# Substitutions in a nanobody against an AraC-type DNA-binding protein

The target was an AraC-type DNA-binding protein from Actinomadura, possibly just one domain of it.

Target sequence: MSTLADSSDRLLLVSAFERIEAWIEGRLHDPSLCPASIAAAHHISVRQLYRVFRPSGTTVARHIRARRLENCRRELADPLFGAEPIGAIANRWGMPDAAAFSRAFRAAYGQTPTAYRARTAGIRRGG

Starting nanobody, numbered sequentially along the chain: QVQLQESGGGLVQPGGSLRLSCAASGTILSRYANGWYRQAPGKERELVASITSSGGTIYAESVEGRFTISRDNVKNTLYLQMNSLKPEDTAMYYCRDGLTGSWGQGTQVTVSS

Folding the sequences together gives this model.
Amino acid sequence: MSTLADSSDRLLLVSAFERIEAWIEGRLHDPSLCPASIAAAHHISVRQLYRVFRPSGTTVARHIRARRLENCRRELADPLFGAEPIGAIANRWGMPDAAAFSRAFRAAYGQTPTAYRARTAGIRRGG
Amino acid sequence: QVQLQESGGGLVQPGGSLRLSCAASGTILSRYANGWYRQAPGKERELVASITSSGGTIYAESVEGRFTISRDNVKNTLYLQMNSLKPEDTAMYYCRDGLTGSWGQGTQVTVSS
Repeated sequence: MSTLADSSDRLLLVSAFERIEAWIEGRLHDPSLCPASIAAAHHISVRQLYRVFRPSGTTVARHIRARRLENCRRELADPLFGAEPIGAIANRWGMPDAAAFSRAFRAAYGQTPTAYRARTAGIRRGG
Repeated sequence: QVQLQESGGGLVQPGGSLRLSCAASGTILSRYANGWYRQAPGKERELVASITSSGGTIYAESVEGRFTISRDNVKNTLYLQMNSLKPEDTAMYYCRDGLTGSWGQGTQVTVSS
């Protein structure tokens, strides 16, 4: 294994990761988004897709969940969505199971979606 | 991609009414929350009213009871009916698409005698 071949291979993986990550970001609303469909869209195997994500320290599935949760968090903090039911926000971002969403959100941010919205709306209004 | 065109602003006397419109293209407003914001010179842009995909609404305390947000899904247009206008309502008014966070160009509302 040459150092130059390893460097070229790593640059290709970084480029692929960035391209695939951007493509995923535009499709987070689709609950059918999965490793198989992503791999098919990019004309690679599922095995190669895992290889693309390995240097980032995550799986493609965990990456998708993290991005969906962050989008939900942003909307929960935004007064524009203040009248929107939390379940509708989660469903729009591909997380229709309310119990699973609440558990994942708490694991990611340390509090329930309801508590987060109440705290961020209160903090912003309280100044 | 998303384009938002506000209209309906103008000069009006205190106590008057105006109806703002925001015609949207490149998005379907009924799918997301949308809102009207305003910005007076030297101040931050602030939320005035929002409407969600399900039709739920929120109003800033300063405009509640005087302003009404609505959406026409056929015309893909967001409205703000502004009644009992006060000099404090003078600002540039913007609509915002909840999906992309896109803004329109704004329409000026000036309330003065």

All structures and binding outcomes here were predicted computationally, and none was measured.

## Step 1: I58K

The binder's Ile58, in CDR2, rested against the target's Gly82 and Ala83. With lysine there, one would expect weaker binding than from the starting design, which was kept. Lys58 only grazed the target's Ile123, and the binder's Ser50 lost its hydrogen bond to the backbone of target Leu80. A flexible, charged chain probably suited this small nonpolar patch poorly.

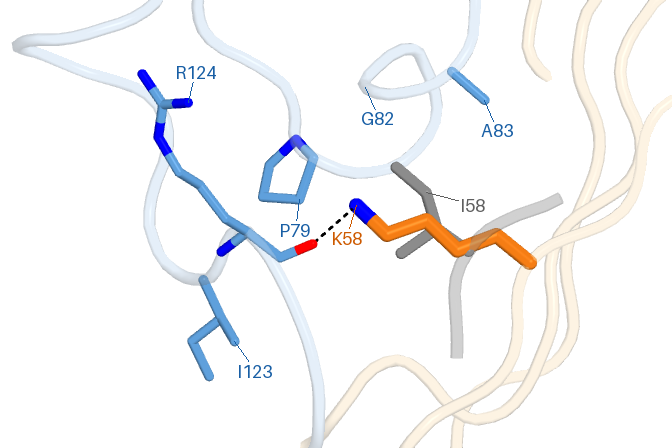
I58K near target Gly82, Ala83 and Ile123, with the old side chain in gray, the new one in orange and target residues in blue. Dashes in these pictures mark polar contacts in a single prediction; the text follows the consensus of the predictions, so the two can differ.

## Step 2: R96K

Arg96, in the binder's CDR3, formed a salt bridge with the target's Asp78. The lysine variant plausibly bound about as well, according to the prediction, and was not adopted. Lys96 made only light contact with Asp78 and Leu80. A positive charge nearby may have been enough, even without the bridge.

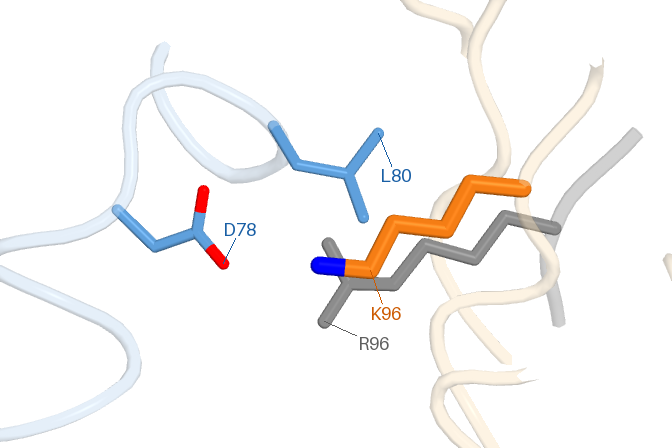
R96K beside target Asp78 and Leu80.

## Step 3: G35L

The binder's Gly35, in CDR1, lay just within reach of the target's Leu80. Predicted affinity fell sharply with leucine, so glycine stayed. The variant could not be placed reliably on the target. Glycine has no side chain, and a bulky replacement may have filled space that Leu80 needed.

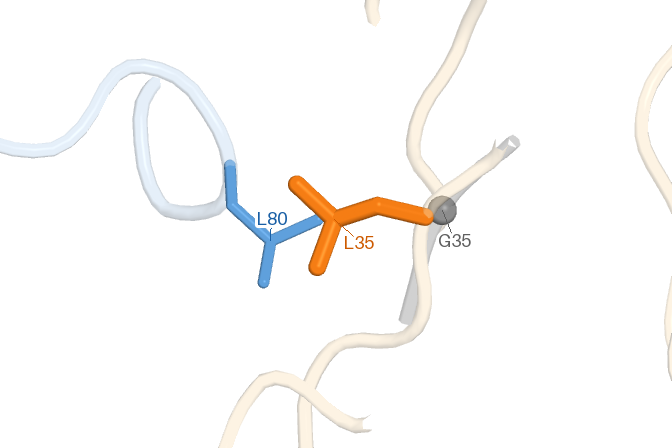
G35L overlaid on the earlier pose, beside target Leu80.

## Step 4: Y32S

Tyr32, in the binder's CDR1, leaned on Arg92 in a target helix. What Y32S did was boost predicted binding, making this the best design so far. Ser32 merely brushed the target's Phe81, so the contacts did not explain the gain. Perhaps a smaller residue let the loop settle more easily.

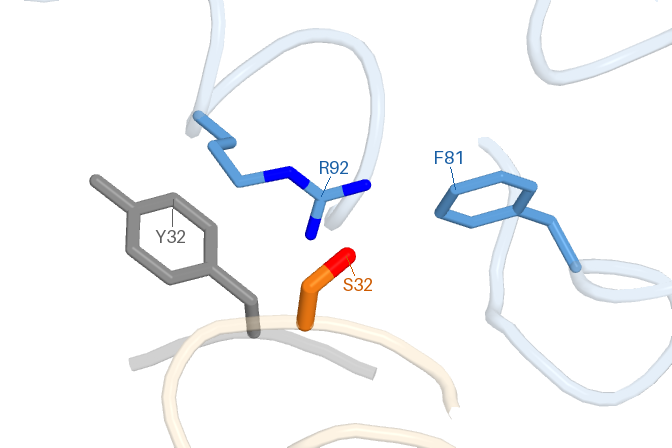
Y32S with target Phe81 and Arg92.

## Step 5: R31K, T57I and G98L

These binder positions all made slight contacts with the target: Arg31 with Arg92, Thr57 with Ala83, and Gly98 with Leu80 and Phe81. When the three substitutions entered the best design so far, modelled binding declined steeply, and they were dropped. No dependable binding arrangement emerged. Leucine at 98 could have crowded the target's loop, but its effect was not isolated.

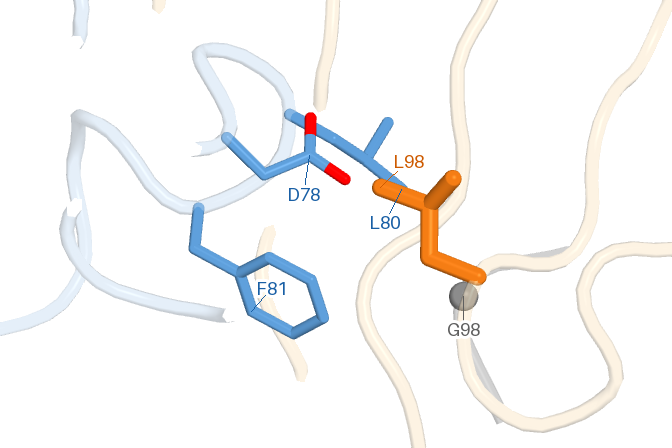
G98L overlaid on the earlier pose, near target Asp78, Leu80 and Phe81.

## Step 6: S50D, S53N and I58V

In CDR2, Ser50 sat against the target's Leu80 and hydrogen-bonded to its backbone. Ser53 skimmed Glu84 and Arg92, while Ile58 covered Gly82 and Ala83. One would expect this variant to bind far more weakly than the best design so far, and it was discarded. Its position on the target was uncertain. Burying aspartate beside a leucine could be costly, though the other substitutions may have contributed.

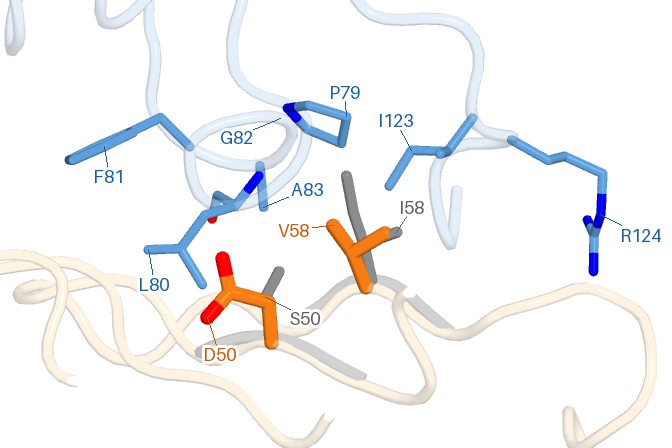
I58V and S50D overlaid on the earlier pose, along target Pro79 to Ala83.

## Step 7: S54G

The binder's Ser54, in CDR2, had no lasting contact with the target. With glycine in place, predicted binding was much the same, and serine was retained. Gly54 made no consistent contact either, suggesting that this side chain mattered little to the interface.

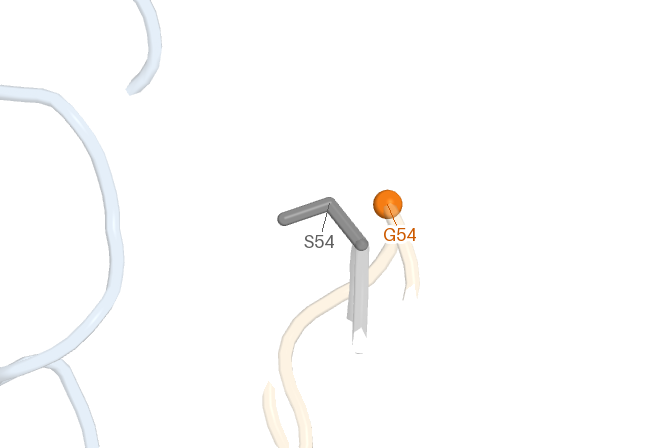
S54G, with no target residue close enough to draw.

## Step 8: S50Y

This substitution put an aromatic ring in place of Ser50, the binder residue hydrogen-bonded to the target's Leu80 backbone. The affinity forecast was a large decline from the best design so far, which stood. No convincing complex was obtained. Tyrosine was probably too large for a position so close to the target's loop.

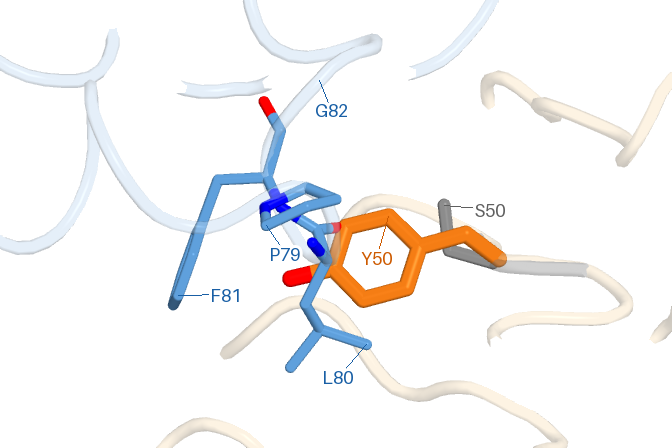
S50Y overlaid on the earlier pose, beside target Pro79 to Gly82.

## Step 9: G35P, T52S and G98I

The binder's Gly35 and Gly98 both lightly touched target Leu80, with Gly98 also reaching Phe81, while Thr52 nestled against Ala83 and Glu84. Together the substitutions greatly reduced predicted binding and were rejected. The variant found no trustworthy position on the target. Replacing either glycine might have crowded Leu80, and serine lacked threonine's methyl group, but these effects could not be separated.

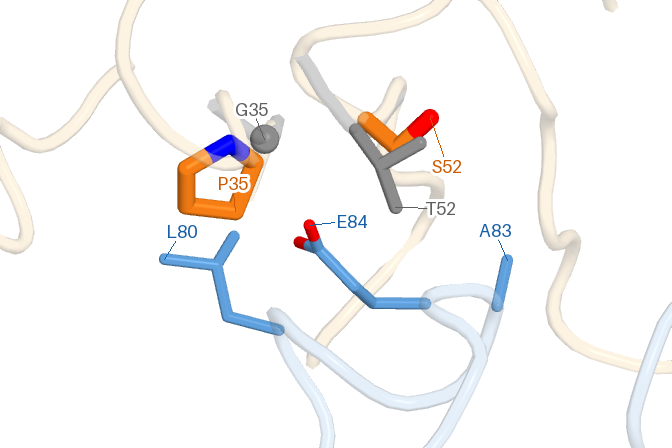
T52S and G35P overlaid on the earlier pose, with target Leu80, Ala83 and Glu84.

## Step 10: T52N, G56T and I58Y

These CDR2 residues faced one stretch of the target: Thr52 met Ala83 and Glu84, Gly56 grazed Ala83, and Ile58 met Gly82 and Ala83. Once they were replaced, computed binding dropped a long way, so the best design so far was unchanged.

Asn52 only brushed Glu84, Thr56 had no steady partner, and Tyr58 skimmed Ala83 and Arg124. The binder's framework residue Leu47 also lost target Pro79, and Ser50 lost its hold on Leu80. The larger side chains may collectively have pushed this face away from the target.

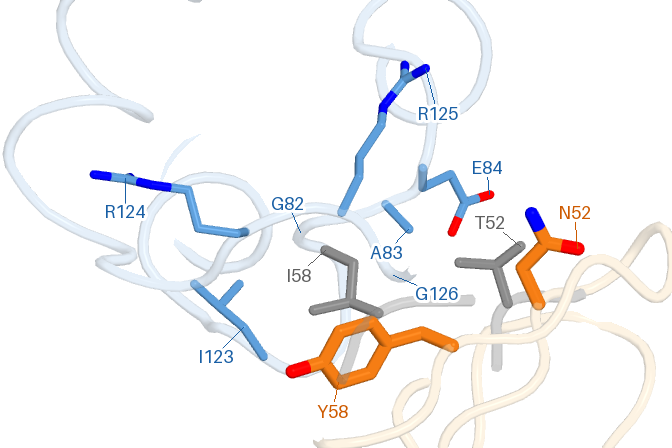
I58Y and T52N near target Gly82, Ala83, Glu84 and Arg124.

## Step 11: S32Y, A33P and I58A

The binder's Ser32 lightly touched target Phe81, Ala33 sat against Leu80 and Phe81, and Ile58 against Gly82 and Ala83. One would expect this variant to bind about as tightly as the best design so far, and it was not carried forward.

Tyr32 regained Arg92, Pro33 added Glu84 to alanine's contacts, and Ala58 just reached Ala83. The binder's Ser53 gained a backbone hydrogen bond to Glu84, while Ser50 lost its bond and packing with Leu80. Gains and losses may have cancelled.

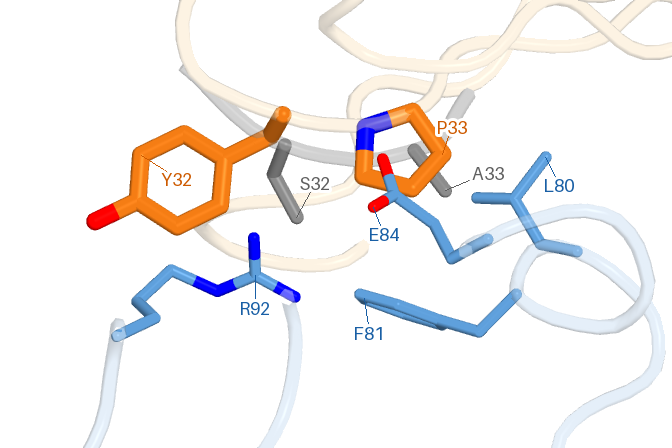
A33P and S32Y with target Leu80, Phe81, Glu84 and Arg92.

## Step 12: G56R, I58L and G98Q

The binder's Gly56 and Ile58 lay by target Ala83, with Ile58 also on Gly82, and Gly98 was at the edge of Leu80 and Phe81. With these substitutions, the binder was predicted to bind far worse, and they were set aside. The model could not settle on a placement. Long side chains at two former glycines might have caused crowding, though no single cause was established.

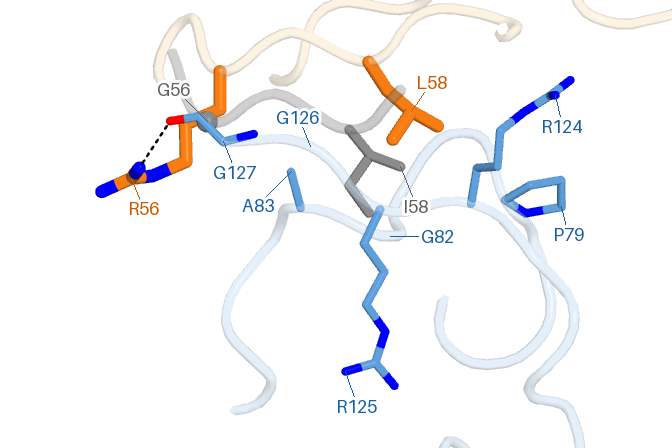
I58L and G56R near target Gly82, Ala83 and Arg124 to Gly127.

## Step 13: A33H

Ala33, in the binder's CDR1, tucked its methyl group against the target's Leu80 and Phe81. Predicted affinity with histidine fell far below the best design so far, so alanine stayed. No reliable bound structure resulted. Compact proline had been accommodated in step 11, suggesting that histidine was too large or too polar for this hydrophobic spot.

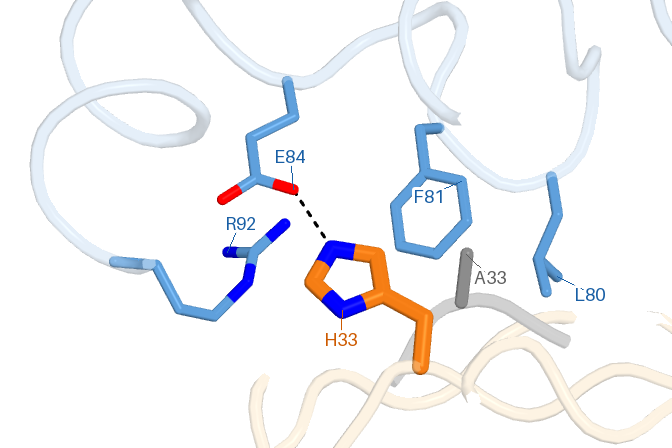
A33H among target Leu80, Phe81, Glu84 and Arg92.

## Step 14: S53Y, Y59P and G98Y

The binder's Ser53 grazed target Glu84 and Arg92, Tyr59 in CDR2 had no regular partner, and Gly98 grazed Leu80 and Phe81. The combination cut predicted binding severely and was abandoned. The variant's placement was unresolved. Either new tyrosine could have been too bulky, but this step alone could not assign the cause.

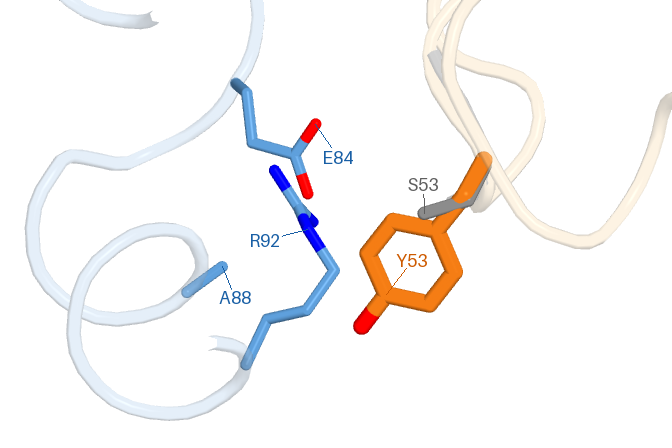
S53Y overlaid on the earlier pose, near target Glu84, Ala88 and Arg92.

## Step 15: Y59P

Here the binder's Tyr59, which made no steady target contact, was replaced on its own. When proline was introduced, predicted binding improved, and the variant became the best design so far.

Pro59 had no steady contact either, but the interface shifted. The binder's Ser32 now pressed on Arg92, and Ala33 gained packing and a backbone hydrogen bond with Glu84. Ser50 lost its bond and packing with Leu80, and Ile58 left Gly82. Proline restricts the backbone and may have repositioned the binder indirectly. The result also pointed toward the new tyrosines as the trouble in step 14.

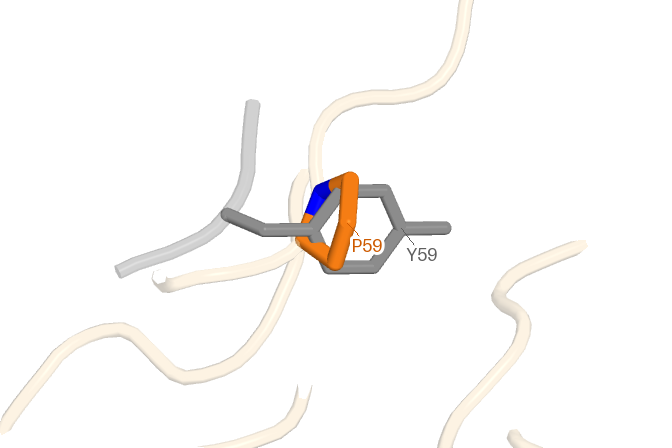
Y59P, with no target residue near enough to show.

## Step 16: S50N

By now the binder's Ser50 only brushed the target's Leu80. One would expect the asparagine variant to bind more weakly than the best design so far, and serine was kept. Yet Asn50 restored a hydrogen bond to the Leu80 backbone, so the contacts did not account for the decline. Every replacement tried here was larger than serine, hinting that space mattered more than that bond.

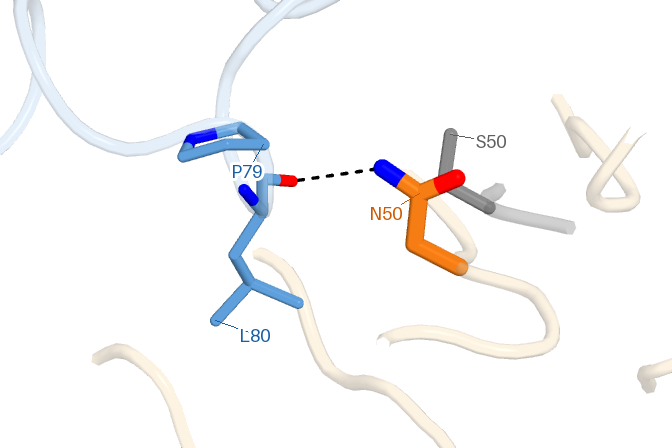
S50N beside target Pro79 and Leu80.

## Step 17: I28D, S54G and I58T

Neither Ile28, in the binder's CDR1, nor Ser54 touched the target consistently, while Ile58 rested on Ala83. With these substitutions, the binder plausibly bound better in the prediction, and all three were carried forward.

Asp28 and Gly54 had no steady contacts, Thr58 only skimmed Ala83, and the binder's Ala33 lost its interactions with Glu84. These changes offered no clear explanation. S54G had been neutral in an earlier background, but no single substitution could be credited.

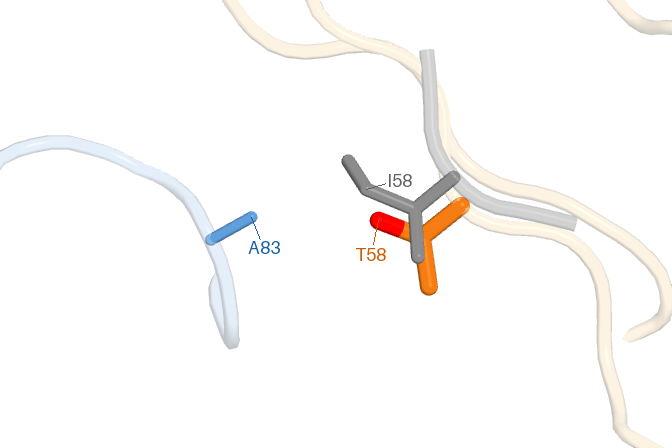
I58T next to target Ala83.

## Step 18: R96D

The binder's Arg96 formed a salt bridge with target Asp78 and also lay against Leu80. Computed affinity with aspartate showed a steep decline from the best design so far, so arginine remained. The variant had no credible placement. Since lysine had been tolerated, the likely problem was a negative charge facing Asp78.

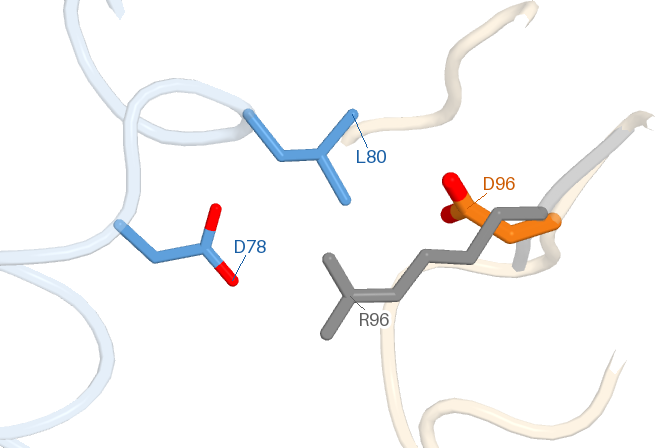
R96D overlaid on the earlier pose, with target Asp78 and Leu80.

## The final design

The best design overall came from step 17 and carried I28D, Y32S, S54G, I58T and Y59P. It was predicted to bind far better than the starting nanobody, with moderate confidence in its modelled interface.

Final sequence: QVQLQESGGGLVQPGGSLRLSCAASGTDLSRSANGWYRQAPGKERELVASITSGGGTTPAESVEGRFTISRDNVKNTLYLQMNSLKPEDTAMYYCRDGLTGSWGQGTQVTVSS

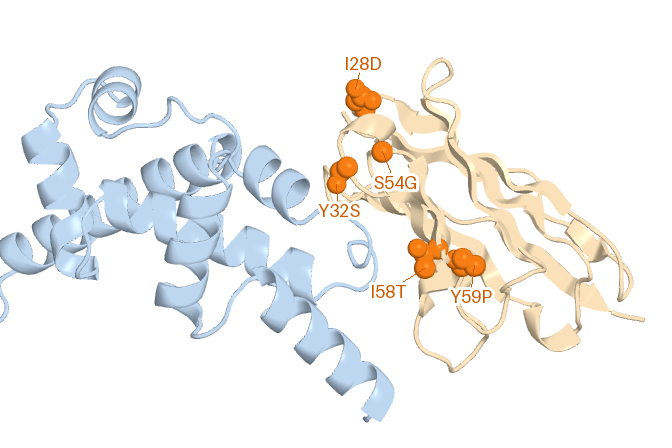
The final complex, with the target in pale blue, the binder in pale orange and side chains that differ from the start as orange spheres.

## What this target wants from a binder

The predictions favored a close fit around the target's loop from Asp78 to Glu84, with further contact at helical Arg92. The nonpolar part of that loop was held by the binder's Leu47, against Pro79 and Leu80, and its small Ala33, against Leu80 and Phe81. Opposite Asp78, binder position 96 favored a positive charge.

Small polar residues served the rest. In the final model, the binder's Thr52 rested on Ala83 and Glu84, Ser53 hydrogen-bonded to Glu84, and Ser32 hydrogen-bonded to Arg92, which the binder's Leu99 also contacted. Of these positions, only 32 was tested alone. Proline at 59 helped predicted binding without a steady contact of its own.

The predictions argued against bulk at binder positions 33, 35 and 50, lysine at 58 and a negative charge at 96. Keeping Gly98 also looked prudent, although it was only ever replaced alongside other residues. Around this loop, leaving room appeared to matter more than adding contacts.